A binder for this site on calpastatin from Sphingomonadaceae had to solve a mixed chemical problem. Helices and loops placed nonpolar side chains beside charged ones and exposed backbone, and covering such a surface strips water from polar groups that then need new partners.

The target sequence was: MTDEYELQRFVDAQSAIYENAIGQLRGKALDPAWMAFVFPRFVNCYHDPSTETFAIGSLDEARAYLAHPLLGPRMRESIAALAWLHDLDPAEVLSEQDRQYLHSSLTLFGEATAEPLMRQMLALWFDCRADETTMVQLDLRP

The starting design, a helical minibinder of 65 residues, was: MSEREKIVEAVRKRYEEAEKNGTGSEEDLKEIRKYKKLLAMGESSLDDPDAFAFFLEVLVRALSQ

Modelled complex:
Amino acid sequence: MTDEYELQRFVDAQSAIYENAIGQLRGKALDPAWMAFVFPRFVNCYHDPSTETFAIGSLDEARAYLAHPLLGPRMRESIAALAWLHDLDPAEVLSEQDRQYLHSSLTLFGEATAEPLMRQMLALWFDCRADETTMVQLDLRP
Amino acid sequence: MSEREKIVEAVRKRYEEAEKNGTGSEEDLKEIRKYKKLLAMGESSLDDPDAFAFFLEVLVRALSQ
Repeated sequence: MTDEYELQRFVDAQSAIYENAIGQLRGKALDPAWMAFVFPRFVNCYHDPSTETFAIGSLDEARAYLAHPLLGPRMRESIAALAWLHDLDPAEVLSEQDRQYLHSSLTLFGEATAEPLMRQMLALWFDCRADETTMVQLDLRP
Repeated sequence: MSEREKIVEAVRKRYEEAEKNGTGSEEDLKEIRKYKKLLAMGESSLDDPDAFAFFLEVLVRALSQ
């Protein structure tokens, strides 16, 4: 089994910090220090060279991420944990950039799976709206 | 009307009551936003029993306050 998309970069980045990050998220803390590699965005949607290493480059990479035996379960756990923030307004707890990145991540992974979890979170946090920038970039990819 | 639809309709009625009875206070606006979000999630969850079960967990916690 090959790591065609070099997903090991996420495994390595998460190895020391994931349990603390998920614990903070469950305590209603959204810290930029780990959001970029727990909720990876689409690579071309929002220019930010500092987070590009942990951006997802294609819909096929997103599908491989969700199928990964470690990263897939972590992604689902992390996204589901957002439901416990139901009493928060994204504009009050996230910078505009972090909100856009989260919106991109949910949209990307929502296109990568038929599972309802991502659309449930889009409904809860973003009024059922997919991120338009992410959708346009996905449509332009060969 | 299915049981899932009845539950979502109950959330809709609470949202409508919160809007109707709201005084514009910060507390009332938070209540309106809460039910709006829960209604949207409930409607998004109607077509899948496992999704609806997850929605119910969120709903129960939100109402147990």

All structures and binding effects were computed rather than measured, and may be mistaken. Each candidate was made from, and compared with, the best design so far, called the incumbent.

## Candidate 1: K37R

In the binder's second helix, K37 hydrogen-bonded to the backbone of target L88. The predicted call on K37R was better binding. Arginine reached the backbones of target H86 and L88, formed a salt bridge with D89 and lay against L124. Its broad guanidinium group probably bridged acceptors that lysine's single amine could not. This candidate became the incumbent.

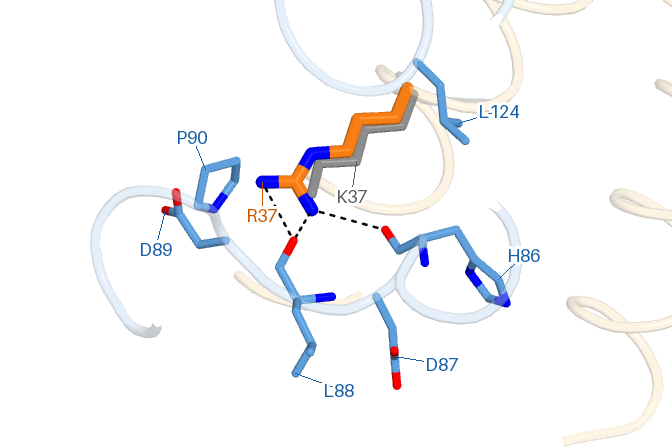
K37R is shown with the old side chain gray, the new one orange, and target residues including H86, L88, D89 and L124 blue. These views use one predicted model apiece and draw its polar contacts as dashes; the text counts only contacts that most of the models share.

## Candidate 2: R37E, S45Y, R61W

Here R37E, S45Y and R61W were examined together. Binder R37 had held the target loop around L88, S45 had hydrogen-bonded to target Q120, and R61, in the third helix, had rested on target W84. Predicted binding was greatly diminished, and the incumbent stayed. No reliable bound arrangement emerged. Glutamate cannot donate arginine's hydrogen bonds, but either aromatic substitution might also have contributed.

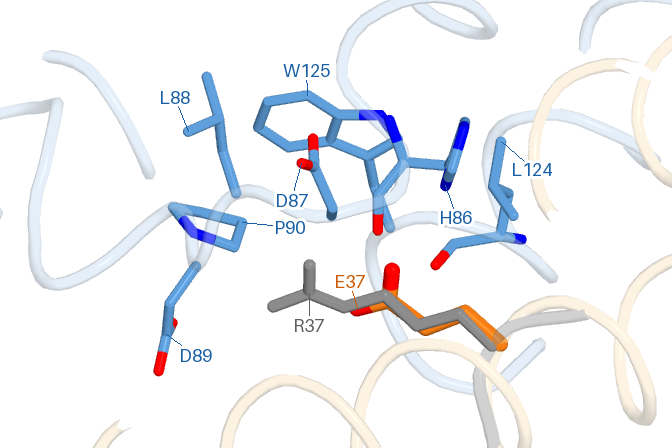
R37E is shown near target H86, L88 and D89, with the variant laid onto the earlier design's pose.

## Candidate 3: A51G

In the binder's third helix, A51 touched target P116 and made a backbone hydrogen bond to Q120. Given A51G, modelled binding stayed about level, and the substitution was not kept. The hydrogen bond survived, while binder D48 came against target P116, perhaps making up for the missing methyl group.

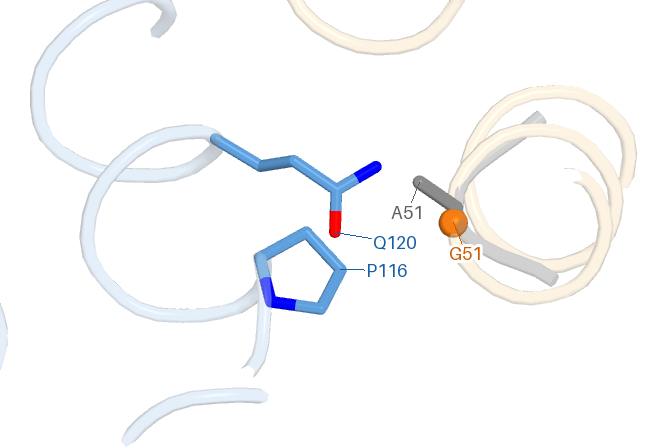
A51G is shown beside target P116 and Q120.

## Candidate 4: A51G, V58I, R61D

This candidate combined A51G with V58I and R61D, whose original residues touched target P116 and Q120, A83, and W84, respectively. The computed verdict was much better binding, and all three substitutions passed into the incumbent.

Binder I58 covered target A83, W84 and H86, while D61 stayed against W84 and gained a hydrogen bond to H86. Elsewhere, binder F54 reached target W84, and binder R37 bonded to the backbone of target L124. Since A51G alone had changed little, the gain probably came from isoleucine's extra nonpolar surface, aspartate's ability to accept a hydrogen bond, or both.

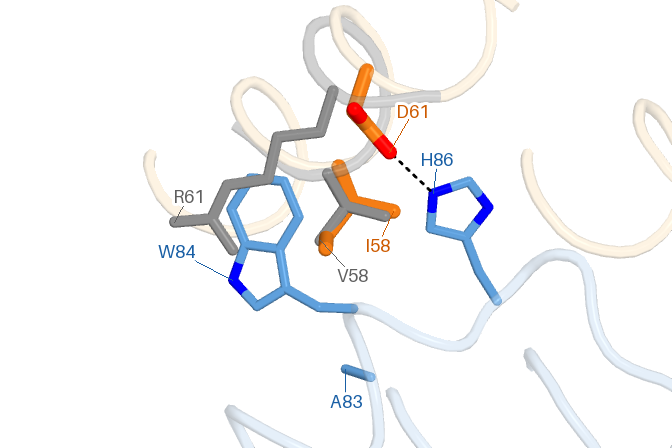
V58I and R61D are shown with target A83, W84 and H86.

## Candidate 5: M41F

M41F was examined next, at a second-helix position that lay against target Q120 and L124. Predicted binding was diminished, so methionine stayed. The ring kept both contacts and added target M121, and salt bridges appeared elsewhere. However, binder S45 and G51 lost their hydrogen bonds to target Q120, as did binder R37 to target L124. A rigid ring may have displaced neighbors that flexible methionine accommodated.

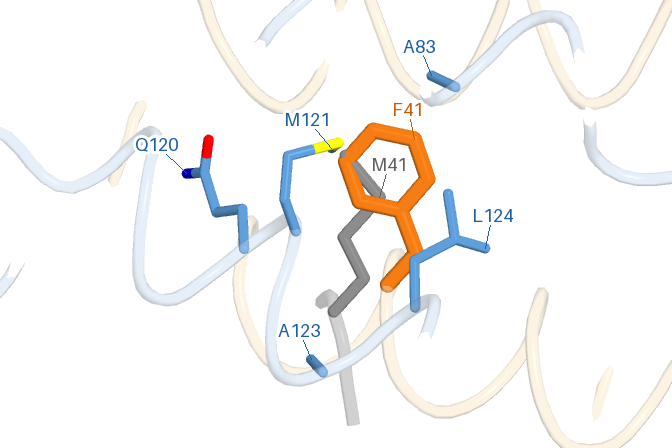
M41F is shown among target Q120, M121 and L124.

## Candidate 6: D48K

D48, in the loop between the binder's second and third helices, leaned on target P116. With D48K, expected binding dropped steeply, and the incumbent stood. Lysine still touched P116, and binder R33 gained a salt bridge to target D89, so the contacts did not explain the loss. One possibility was that a positive charge was unwelcome in the region of target R119.

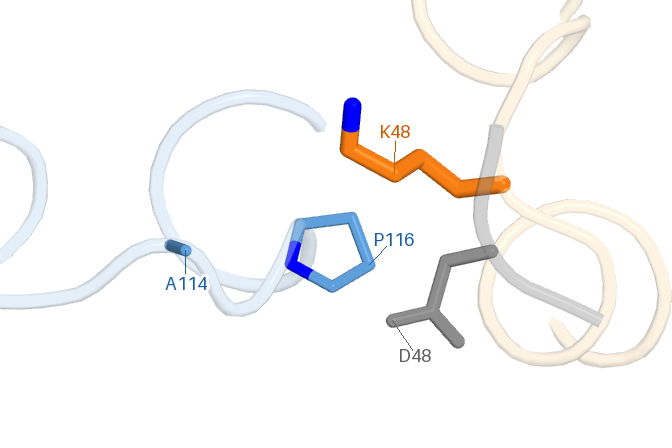
D48K is shown beside target A114 and P116.

## Candidate 7: R37T

Binder R37 now hydrogen-bonded to the target backbone at H86, L88 and L124. For R37T, the prediction was far worse binding, and arginine was retained. The candidate could not be placed on the target with confidence. Threonine was presumably much too short to span those backbone groups.

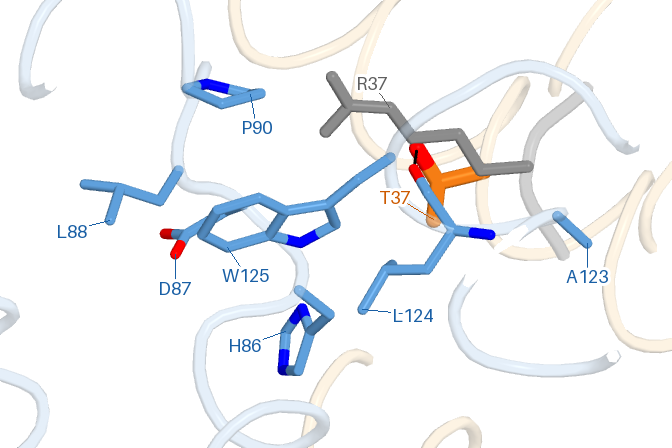
R37T is shown with target H86, L88 and L124.

## Candidate 8: R37I, S45M, D61V

Here three nonpolar substitutions were examined. R37I replaced the backbone-binding arginine, S45M the partner of target Q120, and D61V the partner of target W84 and H86. Computed binding was sharply reduced, and none was kept. No dependable complex was obtained. None of the new side chains could readily replace the old hydrogen bonds, a plausible cause, although their separate effects were unknown.

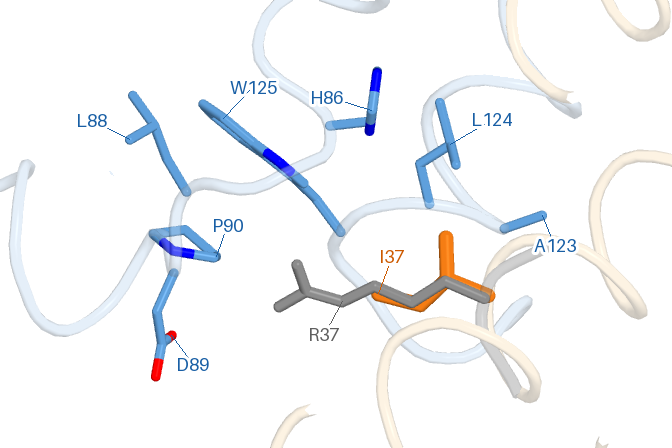
R37I is shown near target H86, L88 and L124, with the variant superimposed on the earlier design's pose.

## Candidate 9: N21E, I58V, D61R

N21, in the binder's first helix, had no lasting target contact, whereas I58 and D61 together covered target A83, W84 and H86. Given N21E and the reversions I58V and D61R, predicted binding fell a long way, leaving the incumbent in place.

Valine only grazed target A83, arginine lacked the bond to H86, and binder F54 lost touch with target W84. Although an effect of N21E could not be excluded, this supported the inference that binder positions 58 and 61, singly or jointly, accounted for the gain in candidate 4.

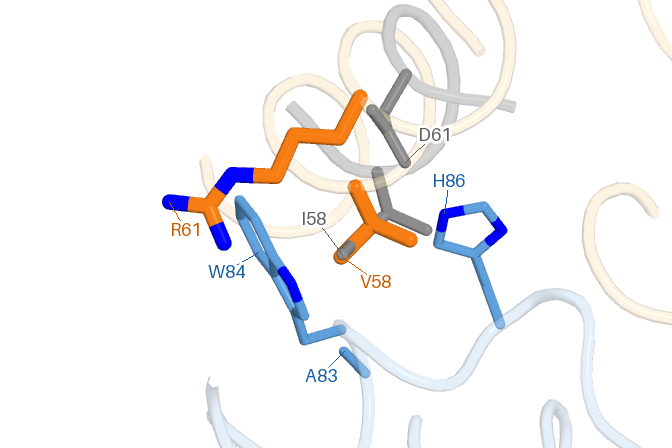
I58V and D61R are shown with target A83, W84 and H86.

## Candidate 10: F54L

In the binder's third helix, F54 sat against target A80, A83, W84 and L117. The predicted call on F54L was much weaker binding, so phenylalanine remained. Leucine kept only the two alanines, and neighboring contacts rearranged, with binder M41 and S45 both losing target Q120. The patch apparently needed the reach and flat face of the ring as well as its nonpolar character.

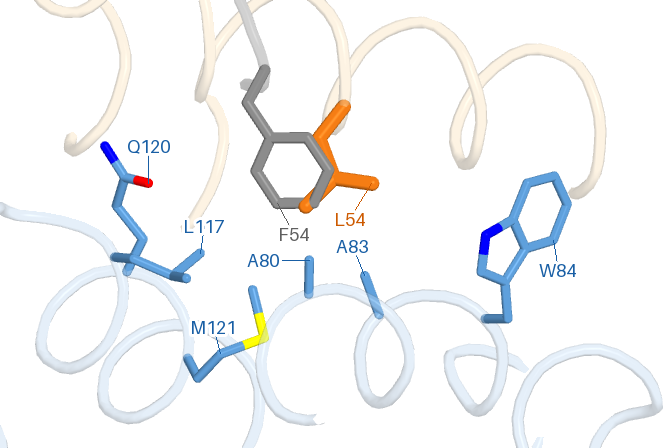
F54L is shown among target A80, A83, W84 and L117.

## Candidate 11: S45N

S45N was examined at the second-helix serine that hydrogen-bonded to target Q120. Modelled binding was severely diminished, and the substitution was discarded. No trustworthy structure of the complex was available to show why. Asparagine can also form hydrogen bonds, so its greater size or different geometry may have been the obstacle.

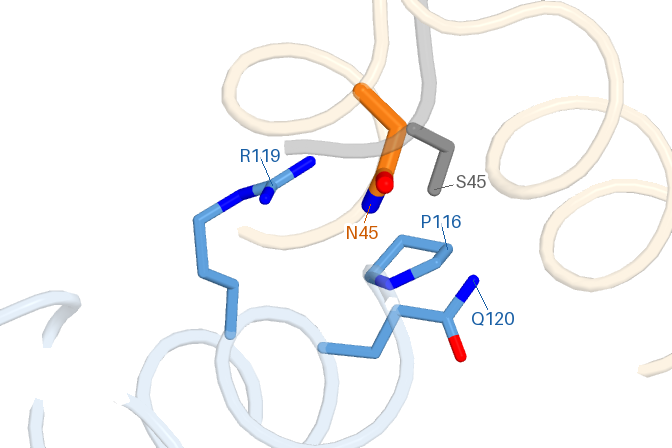
S45N is shown near target P116, R119 and Q120.

## Candidate 12: S44E

The adjacent binder residue, S44, only brushed target P116, R119, Q120, A123 and C128. With S44E, predicted binding rose. Glutamate lay along target R119 and formed a salt bridge with it, while binder R33 paired with target D89. The longer, acidic side chain probably exploited a charge that serine had left unused. This candidate became the incumbent.

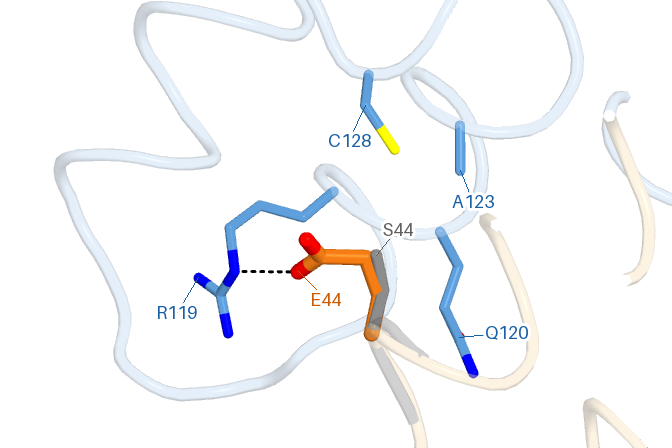
S44E is shown with target R119, Q120, A123 and C128.

## Candidate 13: M41A, D61E, A62V

Binder M41 touched target Q120 and L124, binder D61 engaged target W84 and H86, and binder A62 skimmed that histidine. The computed verdict on M41A, D61E and A62V together was far worse binding, and the incumbent held. The binding arrangement was left uncertain. Alanine may have opened a cavity, or the two larger residues may have crowded the histidine, but no single cause could be assigned.

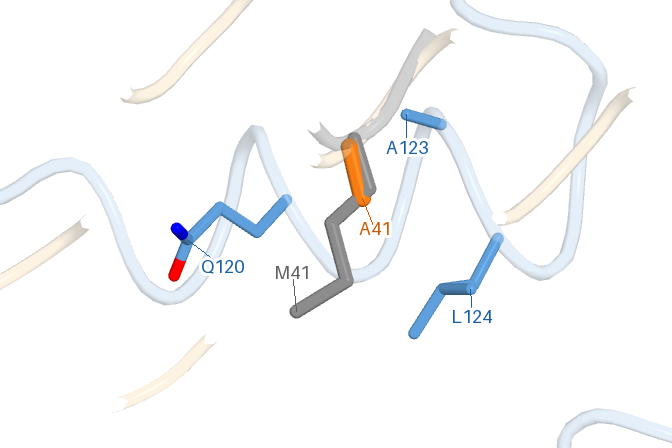
M41A is shown beside target Q120, A123 and L124.

## Candidate 14: A40W, M41F, Q65T

Here A40W, M41F and Q65T were examined. Binder A40 had rested on target A123 and M41 on target Q120 and L124, while the binder's terminal Q65 lightly met target H86 and D87. Expected binding was greatly reduced, and the set was rejected.

Tryptophan added contacts with target D127 and C128, phenylalanine kept methionine's partners, and threonine had no persistent partner. Meanwhile, binder R33, R37 and S45 lost their links to target D89, H86 and Q120, respectively. As in candidate 5, added bulk seemed to cost polar contacts.

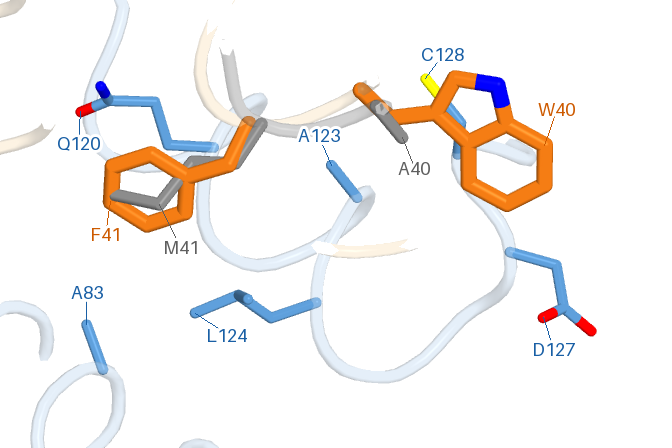
M41F and A40W are shown with target Q120, A123, L124, D127 and C128.

## Candidate 15: R37L

Besides bonding to the target backbone, binder R37 pressed against target L124. Given R37L, computed binding dropped heavily, and arginine again stayed. No convincing placement was found. Leucine offered nonpolar surface but no side-chain donor, which suggested, in line with the other variants here, that the position needed both length and hydrogen-bond donors.

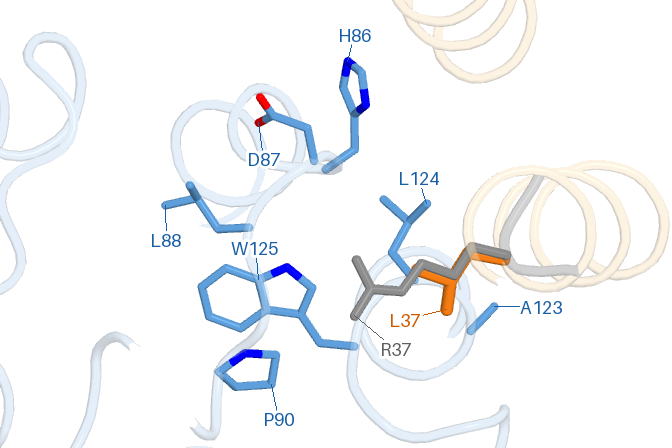
R37L is shown near target H86, L88 and L124, with the variant overlaid on the earlier design's pose.

## Candidate 16: K36M

In the binder's second helix, K36 formed a salt bridge with target D127. For K36M, the predicted call was far worse binding, so lysine was kept. The bound position could not be established. Methionine resembles lysine in size but lacks its charge, making the missing ion pair the likely cause.

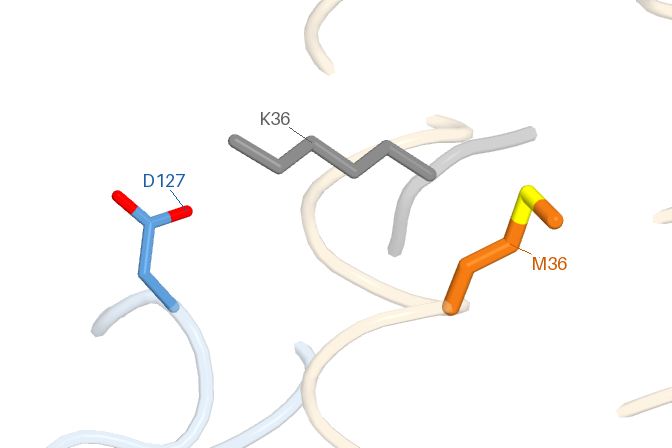
K36M is shown beside target D127.

## What the predictions favored

The best design overall was candidate 12, which carried K37R, S44E, A51G, V58I and R61D and was predicted to bind far better than the starting design.

Its sequence was: MSEREKIVEAVRKRYEEAEKNGTGSEEDLKEIRKYKRLLAMGEESLDDPDGFAFFLEILVDALSQ

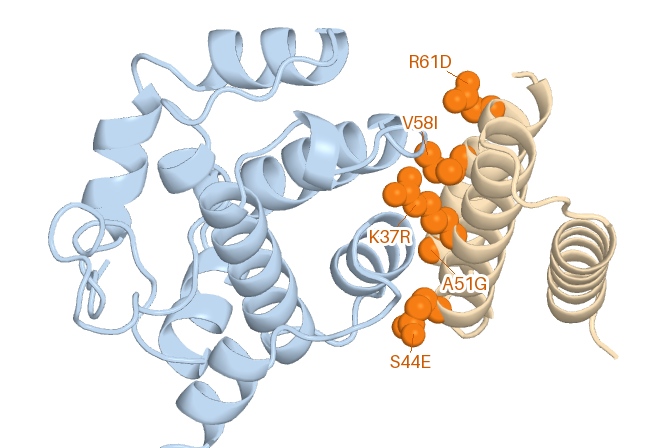
The whole final complex is shown with the target pale blue, the binder pale orange and the side chains that differ from the start as orange spheres.

The predictions favored a nonpolar center of closely matched size: an aromatic ring at binder position 54 against target A80, A83, W84 and L117, and flexible methionine at 41 against target Q120 and L124. Isoleucine at 58 and aspartate at 61 were favored as a pair around target W84 and H86, while position 51 accepted alanine or glycine.

Around that center, they favored arginine at binder position 37 to reach the target backbone, small, polar serine at 45 for target Q120, and complementary charges, with lysine at 36 facing target D127 and glutamate at 44 facing target R119. They argued against short or nonpolar residues at 37, removal of the charge at 36, lysine in place of aspartate at 48, a smaller side chain at 54, and added bulk at 41 or 45.